Client: The target is MliC, the membrane-bound lysozyme inhibitor of c-type lysozyme from Pseudochrobactrum asaccharolyticum: MKIIAGTALTTLAVLFSGATAFAAPTYLSCEFSGSQVFNFALDESKGTFGVYVPASGSERSAEGTFADGKASLNEGSVAWEIDLAKNTIIRDKRMVGEKDNGTCKSITAAESGFEE

The starting nanobody, numbered sequentially along its chain, is: QVQLVESGGGVVQTGDSLMLSCTVSGHISGILAAGWFRQTPRKQREFVAAIKTKTGKEIYGNSVKGRFTVSRDNAKNMVYLRMNSLKPEDTAVYFCAVLYNDDRDSDGDDFYTYWGQGTQVTVSS

Folding the sequences together gives this model.
């Protein structure tokens, strides 16, 4: 596809691989105290919320909730809430009544450990 | 490593009580908490109640607080859920669950949940 010469377009202004933020999955790496890391794949268009654990290679995905700039998943024993504007995460460890907080950064799909 | 077997499910009427039981066997030294979750056809698996292994502290989901009681019998490795004042919205498959940290895995990065097969509770109006 061609970018239209002259700056008026629509086009697509521009259509580029990975540029369509509304449709593309978001991949995050989030770190908690003690250097514990979890990676996430967030696909609002499909409503999916993926969790990957780099330390073990474990991967899972389920239907999440996307609202008010936040992505959430209740996995039962653990519930996740990610604030996409602040790049922060809460992990709610339900069976022991404890919550902790982490910080997140954007990563690529290749860095995330999720299968494509 | 851990096996969980539920029993006690069934069909009851609104306002009834019911008690679920869960037998826990296998390598139990890594269990940090034991408890109950439930799942309805239209929702993700919901936390119901748990009891912490070391302290005996009971933790309840908001929808069941005041109506349900979790308990355990350490000598029999059993976990119980007593459900009082049952409502149609309590209809679900109830799963026994344990939160586990394998004491042979020293990195401490993962907590794993073992699940039972589930037992159906149906509350008729």
């Amino acid at each position: 596809m061609k970018i239209i010469a002259g700056t008026a377009l629509t086009t697509l202004a521009v259509l580029f691989s990975g540029a369509t933020a509304f449709a593309a999955p978001t991949y995050l790496s989030c770190e908690f105290s003690g250097s514990q890391v979890f990676n996430f794949a967030l696909d609002e268009s499909k409503g999916t919320f993926g969790v990957y654990v780099p330390a073990s290679g474990s991967e899972r995905s389920a239907e999440g909730t996307f609202a008010d700039g936040k992505a959430s998943l209740n996995e039962g024993s653990v519930a996740w809430e990610i604030d996409l504007a602040k790049n922060t995460i809460i992990r709610d460890k339900r069976m022991v009544g404890e919550k902790d907080n982490g910080t997140c950064k954007s990563i690529t799909a290749a860095e995330s450990g999720f299968e494509e | 490593q851990v096996q969980l077997v539920e029993s006690g499910g069934g069909v009851v009427q609104t306002g009834d009580s019911l008690m679920l039981s869960c037998t826990v066997s296998g390598h139990i030294s890594g269990i940090l908490a034991a408890g109950w979750f439930r799942q309805t056809p239209r929702k993700q698996r919901e936390f119901v109640a748990a009891i912490k292994t070391k302290t005996g502290k009971e933790i309840y989901g908001n929808s069941v607080k005041g109506r349900f009681t979790v308990s355990r019998d350490n000598a029999k490795n059993m976990v119980y859920l007593r459900m009082n004042s049952l409502k149609p919205e309590d209809t679900a498959v109830y799963f026994c669950a344990v939160l586990y940290n394998d004491d042979r895995d020293s990195d401490g990065d993962d907590f794993y949940t073992y699940w039972g097969q589930g037992t159906q509770v149906t509350v008729s109006s």

Consultant: Every structure and effect on binding here is a computed prediction, not a laboratory measurement.

Client: What does Thr113Tyr in the nanobody's CDR3 do?

Consultant: The starting design has no reliable placement on MliC, so the threonine's contacts are unknown. The substitution is predicted to weaken binding. The variant's placement is also uncertain, so contacts offer no explanation. The start remains the reference, the best design so far.

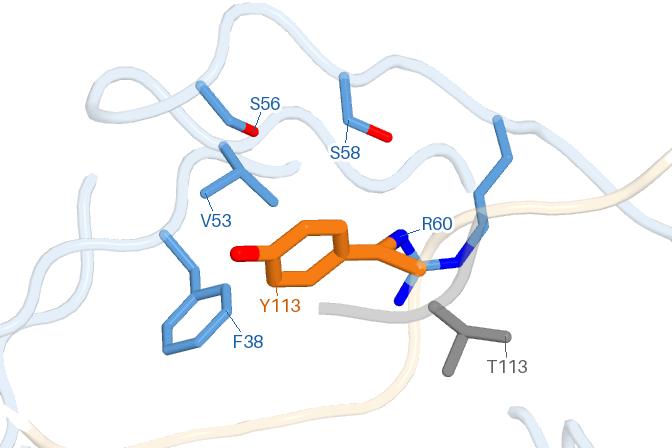
Thr113Tyr, with the old side chain gray, the new one orange, and target Phe38, Val53, Ser56, Ser58 and Arg60 blue. In every panel, a dashed line is a polar contact in that particular model; the text follows the consensus of the predictions, so the two can differ.

Client: And Asp109Gly with Tyr112Ile, two more CDR3 positions without known contacts?

Consultant: Together they are predicted to stabilize the complex, and this variant becomes the reference. A defined pose emerges, with Gly109 grazing target Phe38 and Arg91 and Ile112 making no consistent contact. Glycine may let the loop settle closer, but neither substitution can be credited alone.

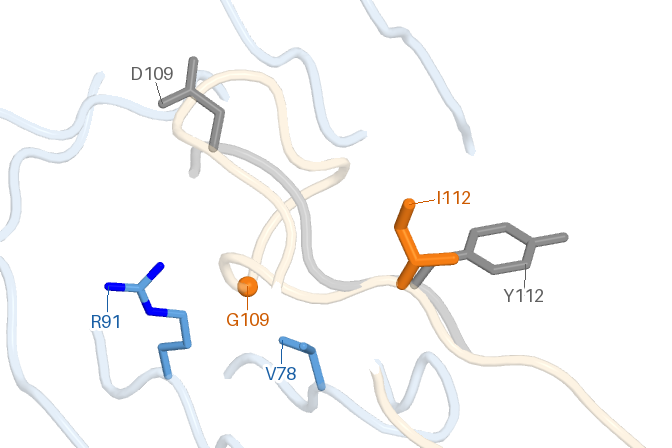
Asp109Gly and Tyr112Ile, with target Val78 and Arg91.

Client: What about Ser106Val, where the CDR3 serine has no regular partner on MliC?

Consultant: Predicted binding is essentially unchanged, so the reference stands. Valine finds no partner either, which may explain the tolerance, although nanobody Thr113 stops packing against target Ser77.

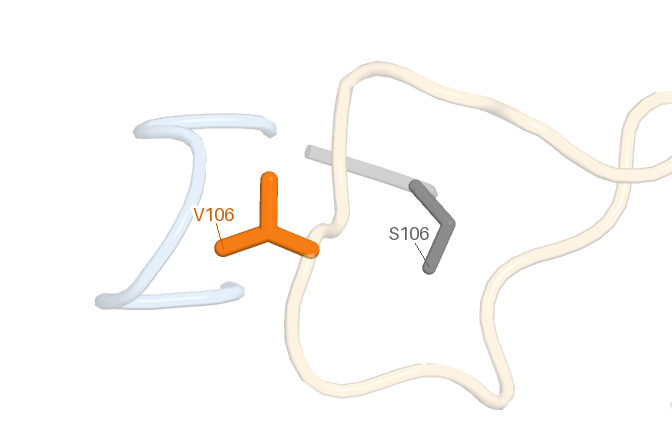
Ser106Val, with no target residue close enough to show.

Client: CDR2's Ile59 rests against target Val96 and Gly97. How does Ile59Ala fare?

Consultant: It is predicted to destabilize the complex greatly, and isoleucine stays. The variant has no dependable pose, suggesting that a methyl group cannot replace isoleucine's nonpolar packing on this patch.

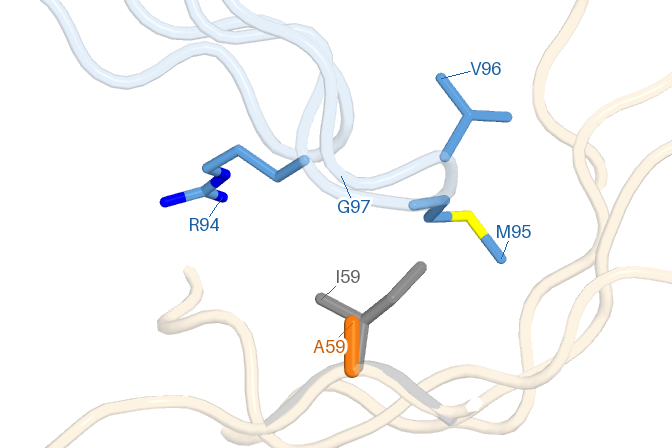
Ile59Ala, with target Arg94, Met95, Val96 and Gly97.

Client: Next come Thr55Asp in CDR2 and Asp105Lys in CDR3. The threonine has no lasting contact, while the aspartate brushes target Ala55 and Ser56.

Consultant: The pair is predicted to strengthen binding, and both join the reference. Neither new residue consistently touches MliC in this variant, so the contacts do not explain the gain.

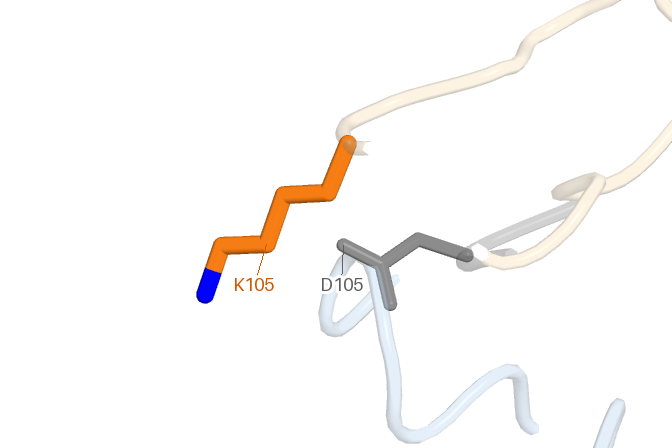
Asp105Lys, with no target residue within drawing range.

Client: Does Lys54Ser matter, given that this CDR2 lysine holds no persistent contact?

Consultant: It is predicted to stabilize the complex and is carried forward. Serine has no persistent contact either. Removing a positive charge or a long, flexible side chain might help indirectly.

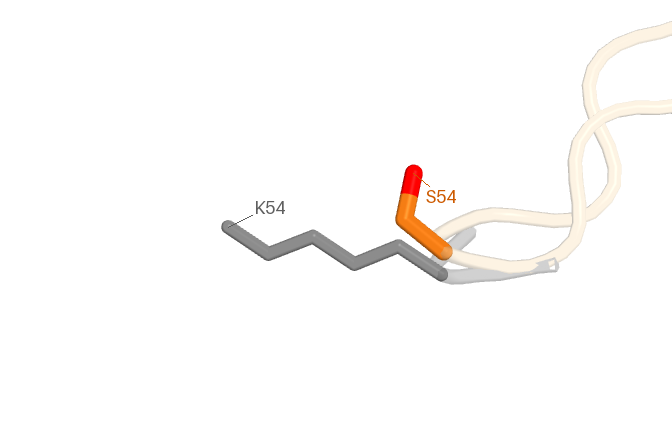
Lys54Ser, with no target residue near enough to draw.

Client: What if Ile59His replaces the isoleucine lying on target Val96 and Gly97?

Consultant: That is predicted to weaken binding, so the reference holds. Histidine reaches the same pair, but framework Gln44 loses its packing against target Asn74. The flat, more polar ring probably suits this patch less well than a branched hydrocarbon.

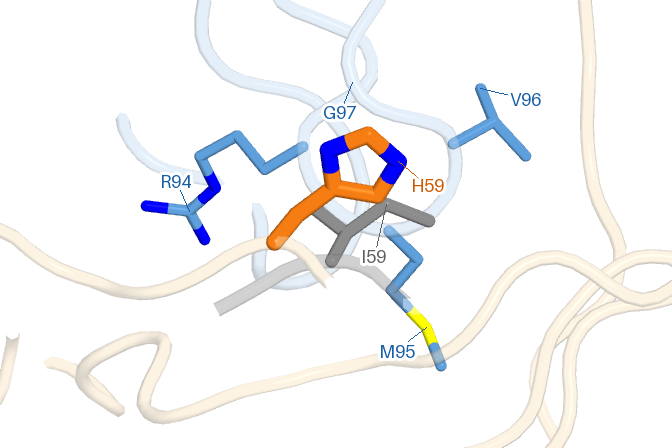
Ile59His, with target Arg94, Met95, Val96 and Gly97.

Client: And Ile59Ser at that same patch, plus Asp110Glu? CDR3's Asp110 packs against target Phe38 and forms a salt bridge with Arg60.

Consultant: The combination is predicted to destabilize the complex and is dropped. Ser59 only skims target Arg94, Val96 and Gly97. Glu110 keeps the bridge but packs against target Val53 instead, and nanobody Lys57 gains a hydrogen bond to the target's Gly97 backbone. Lost packing at 59 may outweigh that bond, though glutamate could also contribute.

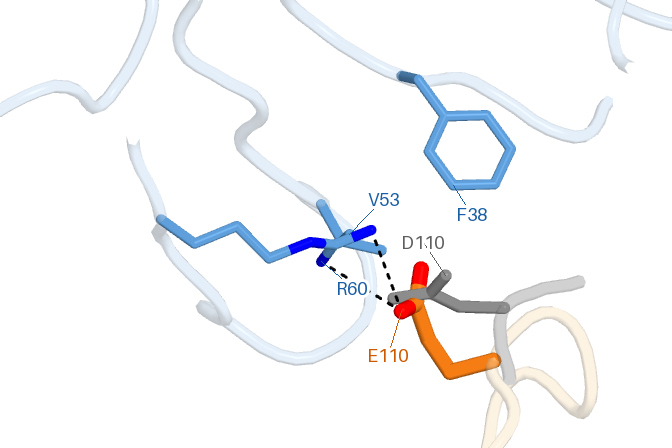
Asp110Glu, with target Phe38, Val53 and Arg60.

Client: How about Gly35Ser in CDR1 with Arg104Ile in CDR3? The glycine lightly touches target Met95, and the arginine grazes target Ser56 and Ser58.

Consultant: They are predicted to weaken binding sharply, and neither is kept. No reliable pose remains. Serine might crowd the methionine, or isoleucine might sit poorly beside the polar serines.

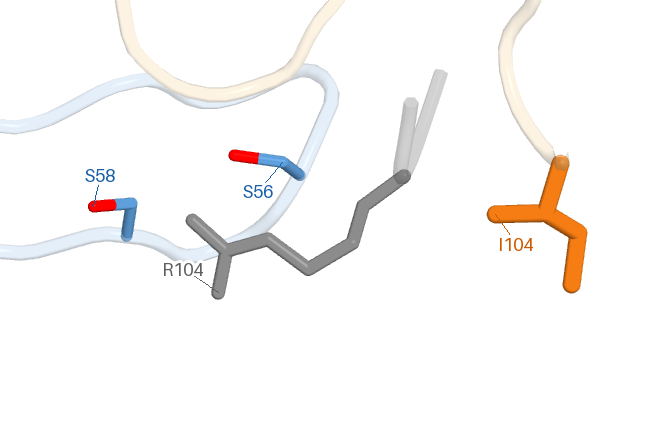
Arg104Ile, with target Ser56 and Ser58.

Client: CDR3's Asp107 has no consistent target contact. What happens with Asp107Ser?

Consultant: It is predicted to strengthen binding and enters the reference. Ser107 brushes target Val53, Ala55 and Ser56, while nanobody Lys105 gives up packing it had acquired against Ala55. A small, neutral side chain may be easier to accommodate than a carboxylate beside this uncharged surface.

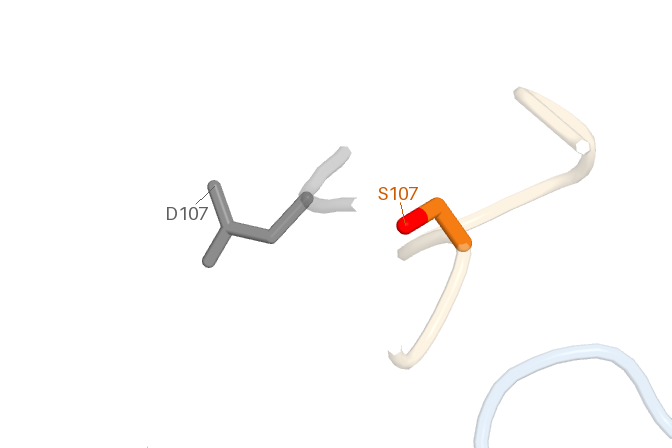
Asp107Ser, with no target residue close enough to show.

Client: What of Lys52Tyr with Gly108Phe? CDR2's Lys52 lies against target Val96 and forms a salt bridge with Glu98, and CDR3's Gly108 skims target Gln36, Val37, Phe38 and Ala55.

Consultant: This pair is predicted to destabilize the complex severely, leaving the reference in place. The pose becomes uncertain. Tyrosine cannot supply the bridge's positive charge, and phenylalanine may not fit where glycine does. Either could be responsible.

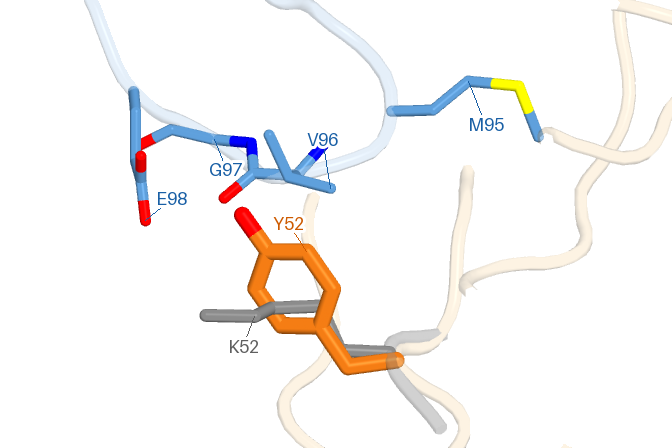
Lys52Tyr, with target Met95, Val96, Gly97 and Glu98.

Client: And Val98Ile with Phe111Tyr in CDR3? The valine just reaches target Met95, while the phenylalanine packs against target Val78 and Lys93.

Consultant: They are predicted to weaken binding greatly and are set aside. Both new residues keep the same partners, so the contacts leave the loss unexplained. There may be little tolerance for the added methyl or hydroxyl.

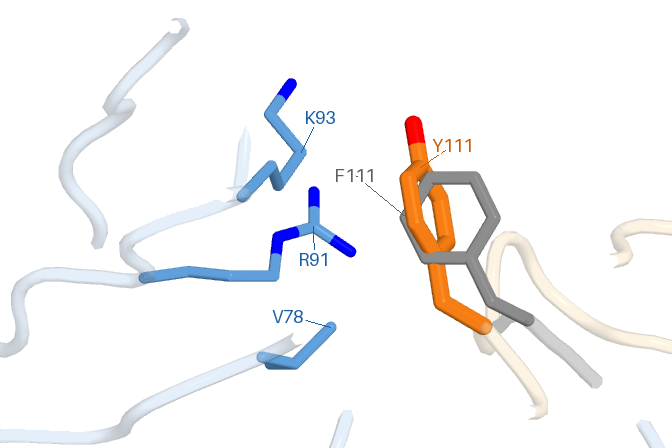
Phe111Tyr, with target Val78, Arg91 and Lys93.

Client: What does Arg104His do alone, at the arginine grazing target Ser56 and Ser58?

Consultant: It is predicted to destabilize the complex markedly, so arginine remains. Histidine holds no regular contact, nanobody Gln44 stops packing against target Asn74, and the backbone of nanobody Gly109 loses a hydrogen bond to target Arg91. Arginine may therefore support the loop's shape or the overall pose despite its light contacts.

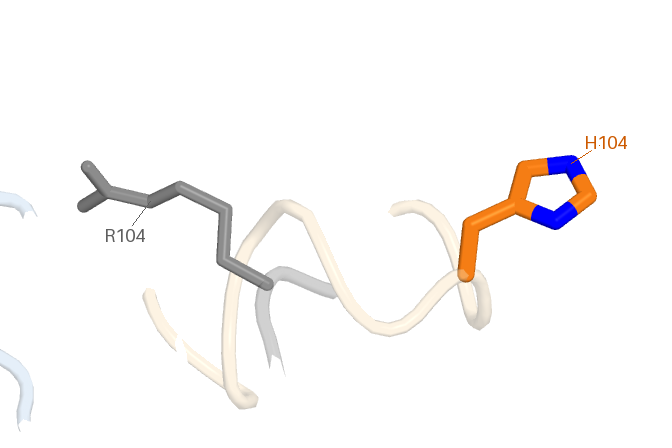
Arg104His, with no target residue within drawing range.

Client: How do Ala34Glu and Ser107Asn fare? CDR1's alanine lightly touches target Met95, and the serine brushes target Val53, Ala55 and Ser56.

Consultant: They are predicted to weaken binding, and the reference is unchanged. Glu34 still grazes the methionine, while Asn107 skims target Gly34, Ser35 and Gln36 instead. The cost could come from a charge beside a nonpolar residue or from the shifted CDR3 contacts.

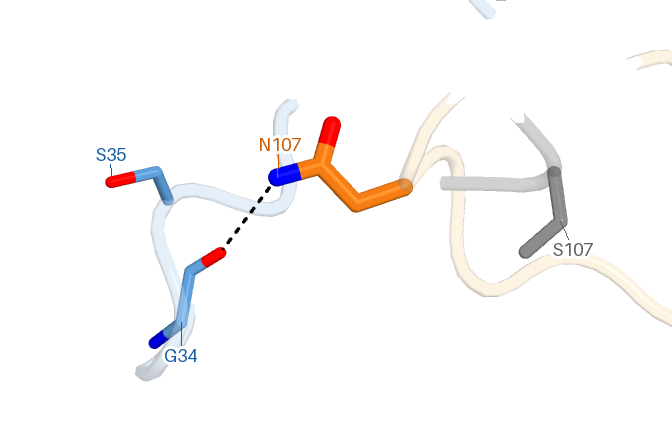
Ser107Asn, with target Gly34 and Ser35.

Client: And Ala50Trp with Arg104Lys? CDR2's Ala50 packs against target Met95, and Arg104 grazes target Ser56 and Ser58.

Consultant: These are predicted to destabilize the complex greatly and are not retained. The variant cannot be placed with confidence. Tryptophan may fill the space the methionine needs, and lysine may not replace arginine despite sharing its charge.

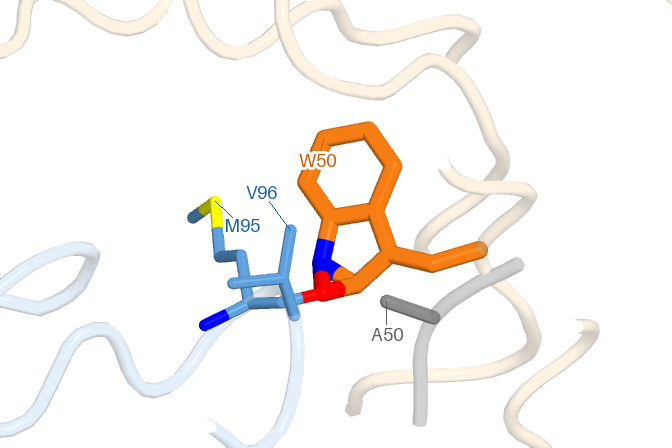
Ala50Trp, with target Met95 and Val96.

Client: CDR3's Ala97 also sits against target Met95. What about Ala97Ser?

Consultant: This substitution is predicted to weaken binding sharply, so alanine stays. Serine only brushes the methionine, and nanobody Gln44 loses both its hydrogen bond and its packing with target Asn74. A hydroxyl probably suits this nonpolar pocket poorly.

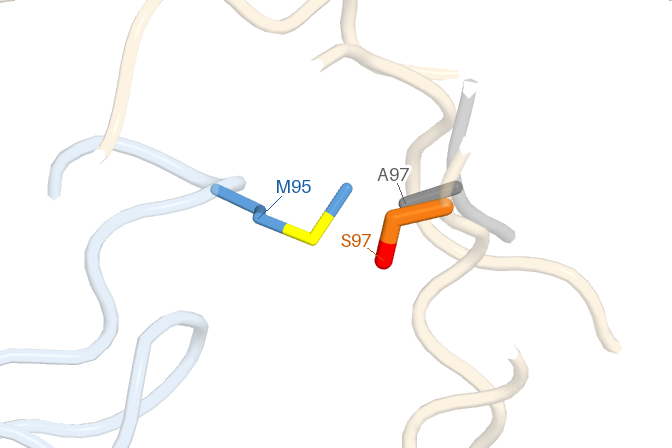
Ala97Ser, with target Met95.

Client: What about Ala33Tyr with Thr113His? CDR1's Ala33 packs against target Met95, and Thr113 both rests on and hydrogen bonds to target Ser77.

Consultant: The pair is predicted to destabilize the complex severely and is discarded. No trustworthy pose remains. Tyrosine may obstruct the methionine, or histidine may disrupt the bond to serine.

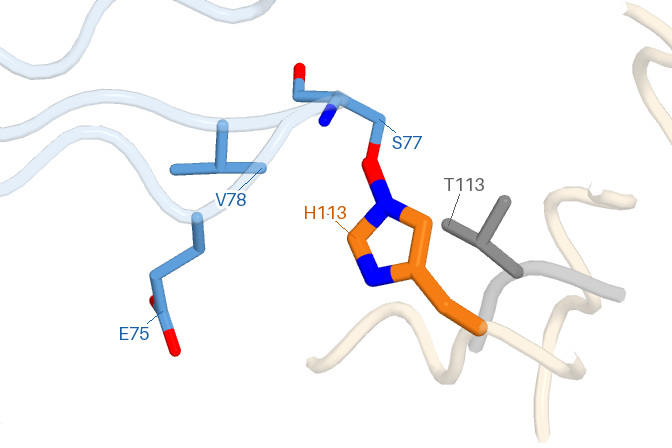
Thr113His, with target Glu75, Ser77 and Val78.

Client: Which design is best overall?

Consultant: The one carrying Lys54Ser, Thr55Asp, Asp105Lys, Asp107Ser, Asp109Gly and Tyr112Ile. Together they are predicted to strengthen binding greatly over the start, with a confidently modelled interface. Its sequence is: QVQLVESGGGVVQTGDSLMLSCTVSGHISGILAAGWFRQTPRKQREFVAAIKTSDGKEIYGNSVKGRFTVSRDNAKNMVYLRMNSLKPEDTAVYFCAVLYNDDRKSSGGDFITYWGQGTQVTVSS

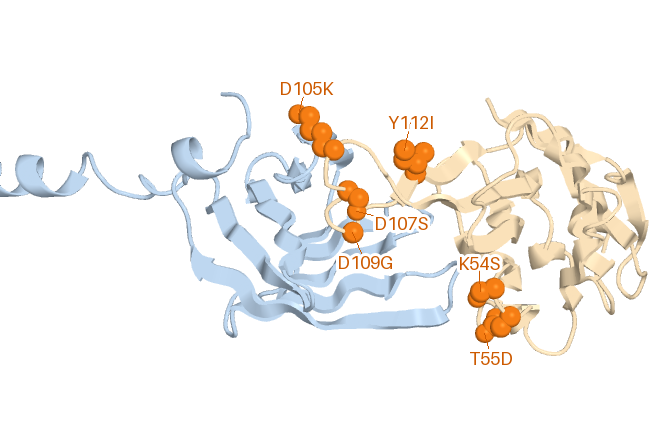
The final complex, with the target pale blue, the nanobody pale orange and side chains that differ from the start as orange spheres.

Client: So what does this target want from a binder?

Consultant: The predictions favor a nonpolar pocket around target Met95, built from the nanobody's small Ala33, Ala50 and Ala97, with Leu99 and framework Phe37 and Phe47. Nearby, they favor branched, hydrophobic Ile59 against target Val96 and Gly97, and aromatic Phe111 against target Val78 and Lys93.

Polar pairs complete the modelled interface. Positive Lys52 meets target Glu98 and negative Asp110 meets target Arg60, while Gln44, Thr113 and the Gly109 backbone hydrogen bond to target Asn74, Ser77 and Arg91, respectively. Arginine is also favored at nanobody position 104 and serine at 54 and 107, despite little or no direct contact.

The clearest things to avoid in the nanobody are serine at 97, alanine or histidine at 59, and histidine at 104. The predictions also disfavor added bulk or charge around the methionine pocket, though that evidence comes only from paired substitutions.